The target is an anti-sigma factor antagonist from Actinomycetota, possibly a single domain of it: MEFAVTASFEGDLQVVATQGDLDVHAAPQLSSILMPLVQPGSKVVIEMSRTPFMDSSGLAAIVEAGAKARDVDGYLCLAAPGDRVGKVLEITGVDTLIDVFDSLESAQLGR

The starting binder is an antibody Fv: VH: EVQLVESGGGLVQPGGSLRLSCAASGFTLSDYGMHWVRQAPGKGLEWVASIFIDEGVTYYADSVKGRFTISADTSKNTAYLQMNSLRAEDTAVYYCARGPDEEDGIEGHQFAYWGQGTLVTVSS VL: DIQMTQSPSSLSASVGDRVTITCRASQSVGGWVAWYQQKPGKAPKLLIYSNTSLQSGVPSRFSGSRSGTDFTLTISSLQPEDFATYYCQQFNLLSQKFTFGQGTKVEIK

The predicted pose of the binder on its target:
């Protein structure tokens, strides 16, 4: 499946939606869109419902963006990861640094 | 059944070169991460290099970067470690290893199958 | 870089003892741990992967756990075939490196 990233607003959240596998080829594409959006006061959610697989390269891009968000007093969270992606977040402990929500709606409420 | 057989070890002078081979059977090499791990006599394990063929990426330990090259020949189902500018501290048994059967992006970075090793001795 | 400090470096134990081996990582997030057993003259054997998952064919007396930066291998009741050297190993996605602990030799006594 061809990887794609789109950015939009939903209320006060900047929504970065990913489609396709988040792997070594996808990670730079994600970073190029995501990193500029992480700014002081920003609220960014990565919506992952259409991303069935993520490897260490993809996860590294997310962790880097999360670190930037913390550094600039912004906010980054994840919404709707599938079972395989959620397992990666749990095993690596990334879900203790970055909030993970079951859906975009819950990310909007639980902020 | 999965088997890995290392070959190409031997005695070599400092500054010399050697190429190790890891002949794989029971699986298609390009489907898995392949790794080299070494163990100096009486010492612990040290990761050396990894190749992920379908992803087109290689990784190296700092201690060997610039001197060693990991590669693969899928037509021969064989991985290689080209070792140049060898030093006494490179003396070790060199193992090749394969990642686990299942892909979840994370488990491929753990060494599920191992060969029996080949000894490299760097001595003047 | 992530450093793995494995302890103890050696221990003496009797058949039936509970054995605990610890690896401490300098950072806990962005990494996960596997445990290997190695007997003299043999290649290592994977015991535990992804912190806590038991590799196929490994006896249930082996277990792995994590608390913060501490990763632990436990053998609930040591058997004669368990006298070996044990290594922890982490892959850390931020450093892109595999790091082994220095090993723990489990000896009969």
């Amino acid at each position: 499946m061809e990887f794609a990233v789109t950015a939009s607003f939903e209320g006060d959240l900047q929504v970065v939606a990913t489609q396709g596998d988040l792997d070594v080829h996808a990670a730079p594409q994600l970073s190029s869109i995501l990193m500029p959006l992480v700014q002081p006061g920003s609220k960014v959610v990565i919506e992952m419902s259409r991303t069935p697989f993520m490897d260490s390269s993809g996860l590294a891009a997310i962790v880097e963006a999360g670190a930037k968000a913390r550094d600039v007093d912004g906010y980054l969270c994840l919404a709707a990861p599938g079972d395989r992606v959620g397992k990666v977040l749990e095993i690596t402990g990334v879900d203790t640094l970055i909030d993970v929500f079951d859906s975009l709606e819950s990310a909007q409420l639980g902020r | 059944e999965v088997q890995l057989v290392e070959s190409g070890g031997g005695l070599v002078q400092p500054g010399g070169s050697l190429r190790l081979s890891c002949a794989a059977s029971g699986f298609t090499l390009s489907d898995y991460g392949m790794h080299w791990v070494r163990q100096a006599p009486g010492k612990g394990l040290e990761w050396v290099a990894s190749i992920f063929i379908d992803e087109g990426v290689t990784y190296y330990a700092d201690s060997v970067k610039g001197r060693f090259t990991i590669s693969a020949d899928t037509s021969k189902n064989t991985a290689y470690l080209q070792m140049n500018s060898l030093r006494a501290e490179d003396t070790a048994v060199y193992y090749c290893a394969r990642g686990p059967d299942e892909e979840d992006g994370i488990e491929g970075h753990q060494f599920a199958y191992w060969g029996q090793g080949t000894l490299v001795t760097v001595s003047s | 870089d992530i450093q793995m400090t494995q302890s103890p470096s050696s221990l003496s134990a009797s058949v039936g003892d509970r054995v605990t081996i610890t690896c401490r990582a300098s950072q806990s997030v962005g990494g996960w741990v596997a445990w290997y057993q190695q007997k003299p003259g043999k290649a290592p054997k994977l015991l535990i992967y992804s912190n806590t998952s038991l590799q196929s064919g490994v006896p249930s007396r082996f277990s792995g756990s994590r608390s913060g930066t501490d990763f632990t291998l436990t053998i609930s009741s040591l058997q004669p075939e368990d006298f070996a050297t044990y290594y922890c190993q982490q892959f850390n996605l931020l450093s892109q490196k595999f790091t082994f602990g220095q090993g723990t030799k489990v000896e009969i006594k």

The site is mostly helical. It includes target Ser56, Leu59, Ala60 and Val63, a stretch from Arg84 to Leu97, and loop residues such as Val24. Binder residues are marked HC or LC for the heavy or light chain, numbered sequentially along each; unmarked residues are the target's. All structures and outcomes here are predicted by computation, and none has been measured.

The first mutant takes HC glutamate 55 to aspartate and LC leucine 93 to isoleucine. The glutamate, in CDR-H2, rests against Val24, and the leucine, in CDR-L3, against Ser56, Leu59 and Ala60. Predicted binding is improved, and this becomes the running best. Both positions keep their partners, so the visible change is in CDR-H3: HC Asp104 forms a salt bridge with Arg84, HC Gly105 makes a backbone hydrogen bond with Ser56, and HC Ile106 moves from Val88 to Ile91. The pair may let that loop seat better, though neither swap can be credited alone.

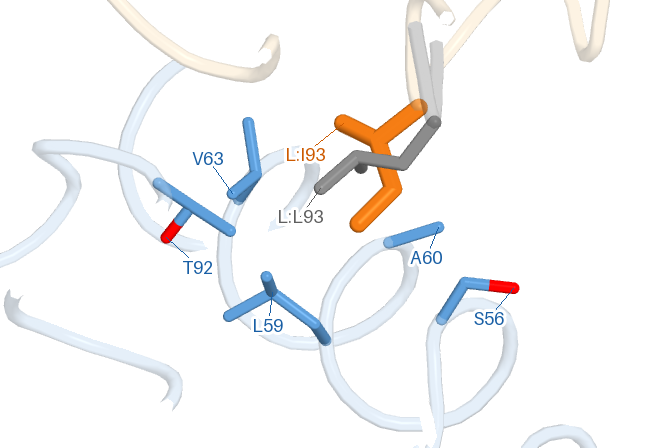
LC leucine 93 to isoleucine near target Ser56, Leu59, Ala60, Val63 and Thr92, with the old side chain gray, the new one orange and target residues blue. The close-ups each come from a single predicted structure, whose polar contacts are dashed; some don't hold up in repeat predictions, and the text doesn't count them.

Next come LC glycine 31 to serine and LC asparagine 51 to tyrosine. The glycine, in CDR-L1, grazes Ile91 and Thr92, while the asparagine, in CDR-L2, hydrogen-bonds to the Ile91 backbone. The modelled interface deteriorates sharply. The serine adds nothing, the tyrosine leans on Ile91 without the bond, and HC Gly105 and HC Ile106 lose Ser56 and Ile91. A bulky ring probably cannot replace a short amide against the target's main chain.

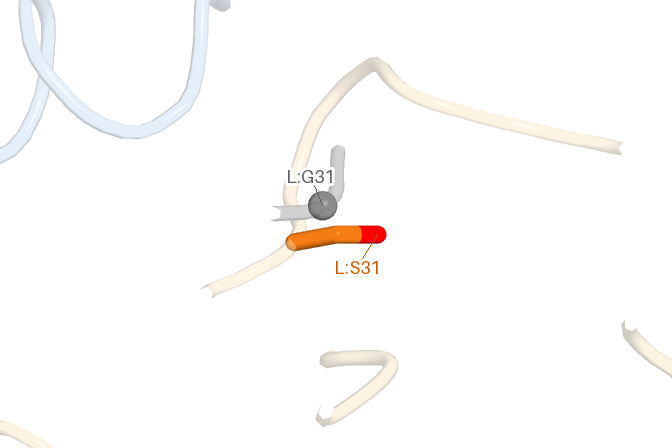
LC glycine 31 to serine, with no target residue near enough to be drawn.

Another mutant changes LC asparagine 51 to valine, at that same bond to Ile91, and returns LC isoleucine 93 to leucine over Ser56, Leu59 and Ala60. The predicted loss is large, and the complex cannot be placed reliably. Since leucine was accommodated in the starting design, suspicion falls on the valine, whose side chain cannot hydrogen-bond.

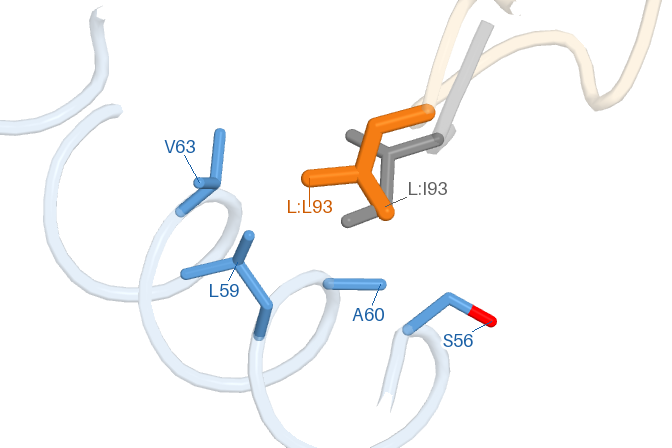
LC isoleucine 93 to leucine beside target Ser56, Leu59, Ala60 and Val63.

HC glycine 105 to asparagine alters the residue bonded to the Ser56 backbone, and is paired with LC glycine 31 to tyrosine at the edge of Ile91 and Thr92. Predicted binding is greatly reduced. The asparagine bonds to target Asp55 instead, HC Ile106 slips back to Val88, and LC Ser50 leaves Ile91, while the tyrosine hardly engages. Perhaps CDR-H3 needs glycine to approach Ser56 closely.

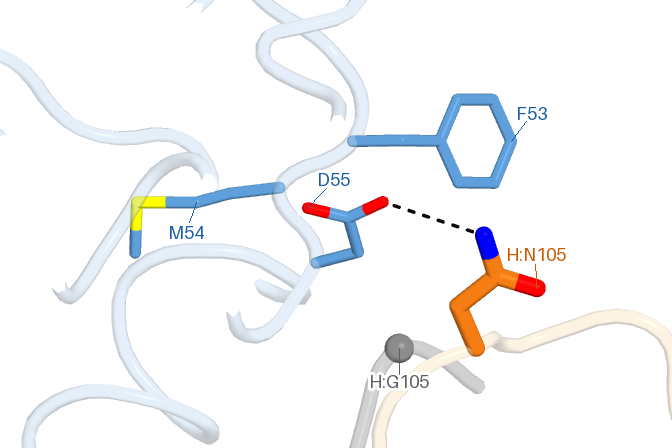
HC glycine 105 to asparagine near target Phe53, Met54 and Asp55.

Within CDR-H3, HC aspartate 104 to valine and HC glycine 105 to leucine replace the partners of Arg84 and Ser56. The result is a heavy predicted loss, with no dependable pose to inspect. Removing a charge and stiffening the loop could each contribute.

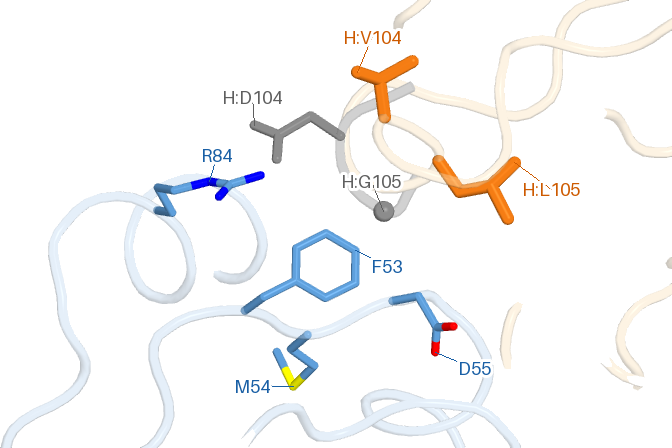
HC aspartate 104 to valine and HC glycine 105 to leucine near target Phe53, Met54, Asp55 and Arg84.

LC asparagine 51 to arginine and LC isoleucine 93 to serine revisit the bond to Ile91 and the packing around Leu59 and Ala60. The modelled interface deteriorates badly, leaving the binding mode uncertain. Arginine can donate hydrogen bonds but may be too long here, and serine offers little to a nonpolar patch.

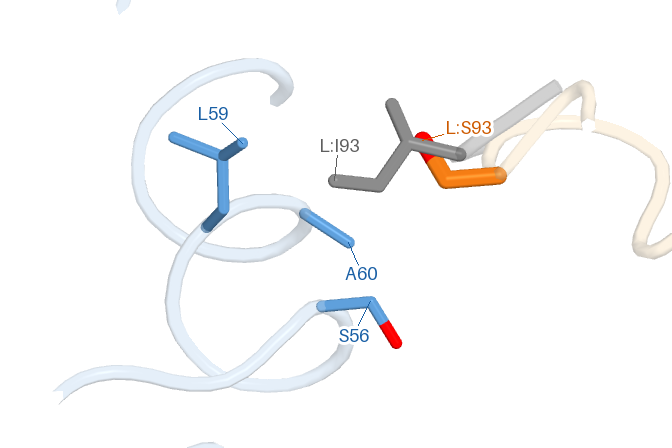
LC isoleucine 93 to serine, overlaid on the earlier pose beside target Ser56, Leu59 and Ala60.

The next swaps are HC aspartate 55 to isoleucine, against Val24, and LC serine 50 to glycine, against Ile91. Predicted binding is much reduced. The isoleucine still meets Val24, but the glycine only brushes Ile91, and the salt bridge from HC Asp104 to Arg84 disappears. A more hydrophobic neighbour for Val24 seemingly does not make up for these losses.

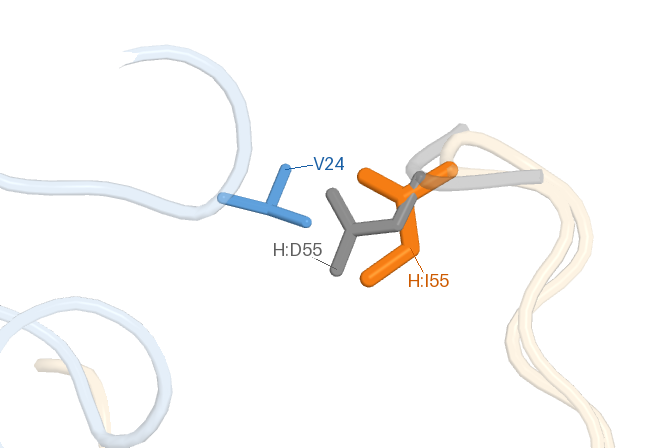
HC aspartate 55 to isoleucine beside target Val24.

HC isoleucine 106 to methionine and LC serine 50 to threonine change two residues that both lie against Ile91. This gives a predicted loss. The threonine keeps its contact, but the methionine finds no stable partner and HC Gly105 lets go of Ser56. A branched, less flexible side chain may anchor the loop better.

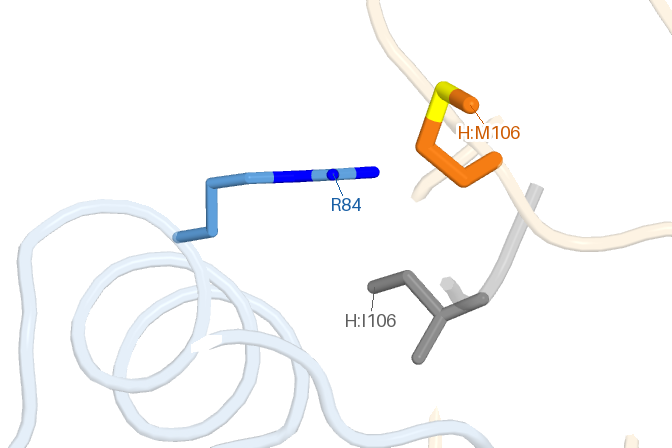
HC isoleucine 106 to methionine near target Arg84, with the old binder overlaid on the new pose.

With HC aspartate 55 to serine and LC serine 50 to asparagine, the contacts in question are again Val24 and Ile91. The modelled interface deteriorates. The asparagine stays on Ile91, but the new serine merely skims Val24 and His25, and the bond from HC Gly105 to Ser56 is lost. Serine may be too small to support this side of the interface.

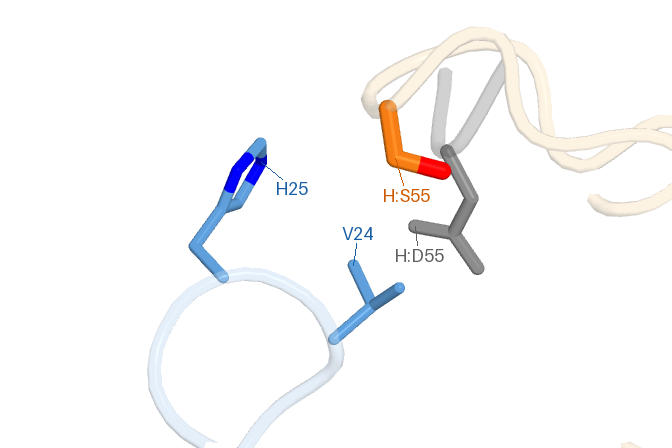
HC aspartate 55 to serine near target Val24 and His25.

The same neighbours of Val24 and Ile91 then become aromatic, through HC aspartate 55 to tryptophan and LC serine 50 to tyrosine. Predicted binding is strongly reduced, and no trustworthy arrangement emerges. Crowding by either ring is plausible, but there are no contacts to confirm it.

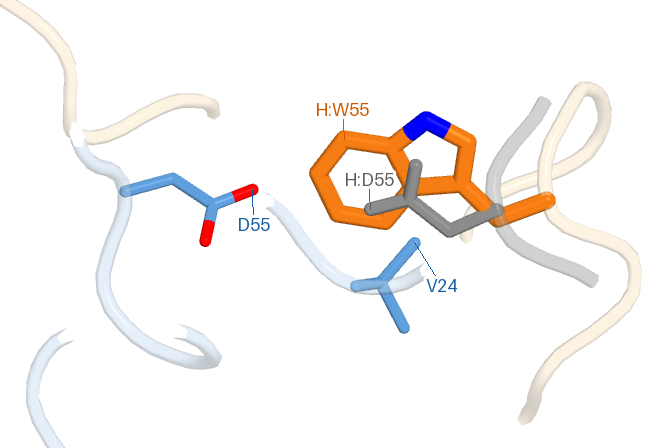
HC aspartate 55 to tryptophan, overlaid on the earlier pose near target Val24 and Asp55.

LC glycine 31 to alanine adds a methyl group at the fringe of Ile91 and Thr92, while LC leucine 94 to isoleucine reshapes a CDR-L3 residue lying on Val63 and Glu64. The predicted gain is large, and this mutant is now the running best. LC Ala31 makes a backbone hydrogen bond with Thr92, and HC Glu103 picks up a backbone-mediated bond with Arg84, although LC Ile94 sits only lightly on Val63 and Leu97. Alanine may steady CDR-L1 in a way that serine and tyrosine did not in their pairings, but its share cannot be separated from the isoleucine's.

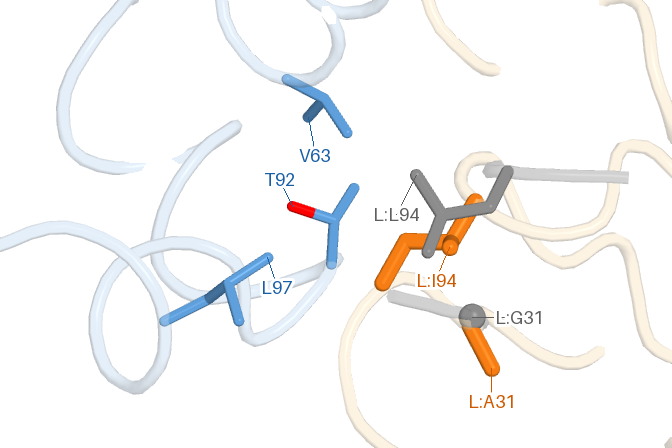
LC glycine 31 to alanine and LC leucine 94 to isoleucine near target Val63, Thr92 and Leu97, with the old binder overlaid on the new pose.

On this background come HC aspartate 55 to lysine and LC glycine 30 to tyrosine. The aspartate touches Val24 and now hydrogen-bonds to Ser57, and the glycine bonds backbone to backbone with Thr92. The modelled interface deteriorates severely. New contacts do form: the lysine reaches His25 and makes a salt bridge with target Asp55, and the tyrosine covers Val63, Val94 and Leu97. But the Ser57 and Thr92 bonds at these positions go, and CDR-H3 loses contacts with Lys87, Ser56 and Ile91. The larger side chains appear to gain their partners by displacing the binder.

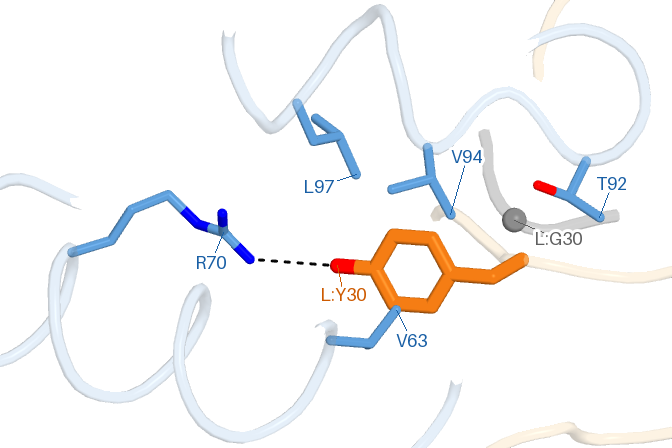
LC glycine 30 to tyrosine among target Val63, Arg70, Thr92, Val94 and Leu97.

LC glycine 30 to tyrosine, at the Thr92 bond, is also tried with LC serine 28 to alanine, where the serine just reaches Thr92. Again the predicted loss is large. The alanine has no lasting contact, while the tyrosine lies on Val63 and this time keeps the backbone bond. Yet CDR-H3 loses its Arg84 salt bridge and Ser56 bond, and framework LC Arg66 loses a bond to the Ile91 backbone. Both tyrosine mutants disturb distant contacts, suggesting that bulk here shifts the whole Fv.

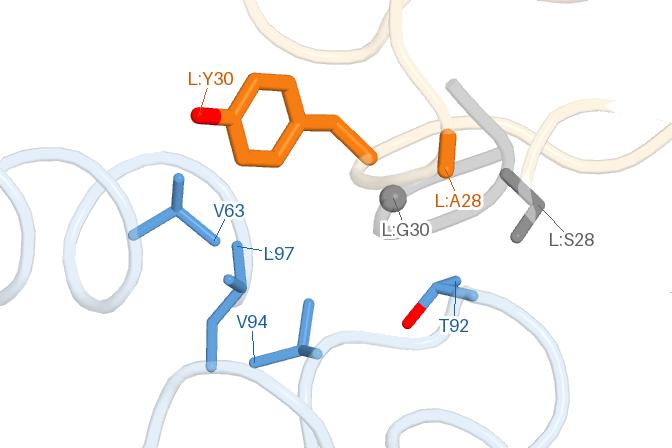
LC glycine 30 to tyrosine and LC serine 28 to alanine near target Val63, Thr92, Val94 and Leu97.

HC aspartate 55 to serine and HC glycine 105 to leucine are combined next, replacing the partner of Val24 and Ser57 and that of Ser56. Predicted binding is sharply reduced, and the docking is unresolved. Serine at HC 55 gave a milder loss earlier, whereas both leucine mutants lack a clear pose, which points toward a need for the glycine.

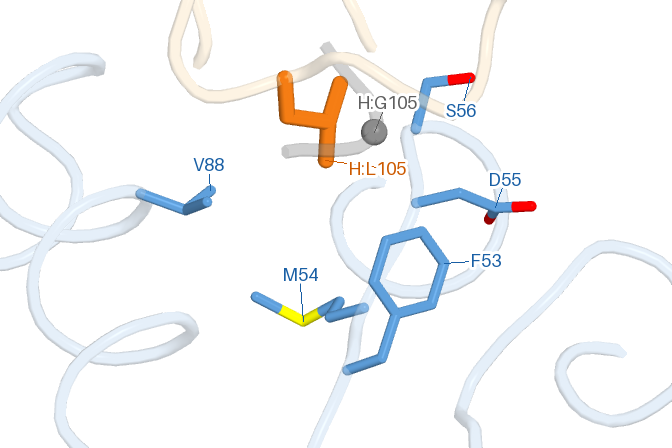
HC glycine 105 to leucine near target Phe53, Met54, Asp55, Ser56 and Val88.

HC glutamate 103 to aspartate shortens a residue bonded to Arg84, and LC isoleucine 93 to glycine removes the side chain on Leu59 and Ala60. The modelled interface deteriorates greatly. Both new residues make only glancing contacts, and although LC Val29 gains Val94, HC Gly105 loses Ser56. Lost hydrophobic packing is a likely cause, perhaps compounded by the missing Arg84 bond.

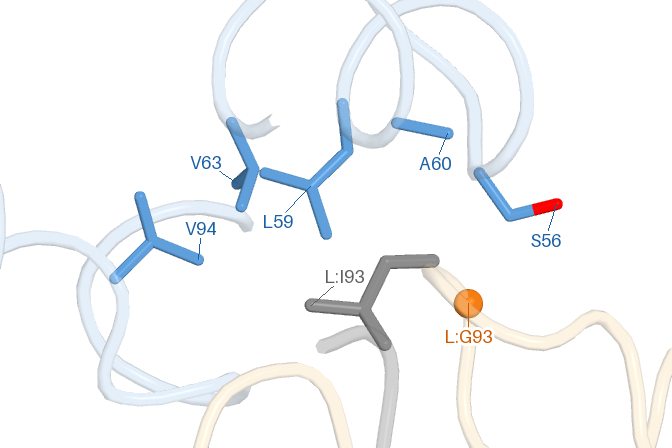
LC isoleucine 93 to glycine near target Ser56, Leu59, Ala60, Val63 and Val94.

The best design overall carries HC Asp55, LC Ala31, LC Ile93 and LC Ile94. Its interface is confidently modelled, and predicted binding is greatly improved over the start. Its sequence is: VH: EVQLVESGGGLVQPGGSLRLSCAASGFTLSDYGMHWVRQAPGKGLEWVASIFIDDGVTYYADSVKGRFTISADTSKNTAYLQMNSLRAEDTAVYYCARGPDEEDGIEGHQFAYWGQGTLVTVSS VL: DIQMTQSPSSLSASVGDRVTITCRASQSVGAWVAWYQQKPGKAPKLLIYSNTSLQSGVPSRFSGSRSGTDFTLTISSLQPEDFATYYCQQFNIISQKFTFGQGTKVEIK

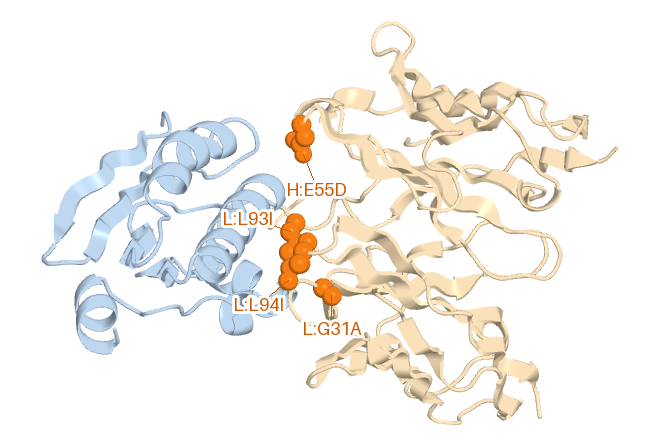
The final complex, with the target pale blue, the binder pale orange and side chains that differ from the start as orange spheres.

The predictions favor a binder that closely follows the target's backbone at Ile91 and Thr92. That means small residues at LC Gly30, Ala31 and Ser50, and hydrogen bonds from LC Asn51 and Arg66. Nonpolar packing comes from LC Trp32 on Ile91 and Thr92, LC Val29 on Leu97, LC Ile93 on Leu59 and Ala60, and HC Ile106 on Ser56, Val88 and Ile91. They also favor acidic HC Glu103 and Asp104 facing the basic Arg84 and Lys87 patch, glycine at HC 105 against Ser56, and a short acid at HC 55 by Val24 and Ser57. Because the swaps came in pairs, these preferences are inferred, but the modelled losses argue against aromatic bulk at the small positions, replacing LC Asn51, shrinking LC Ile93, and adding contacts at the cost of unseating CDR-H3.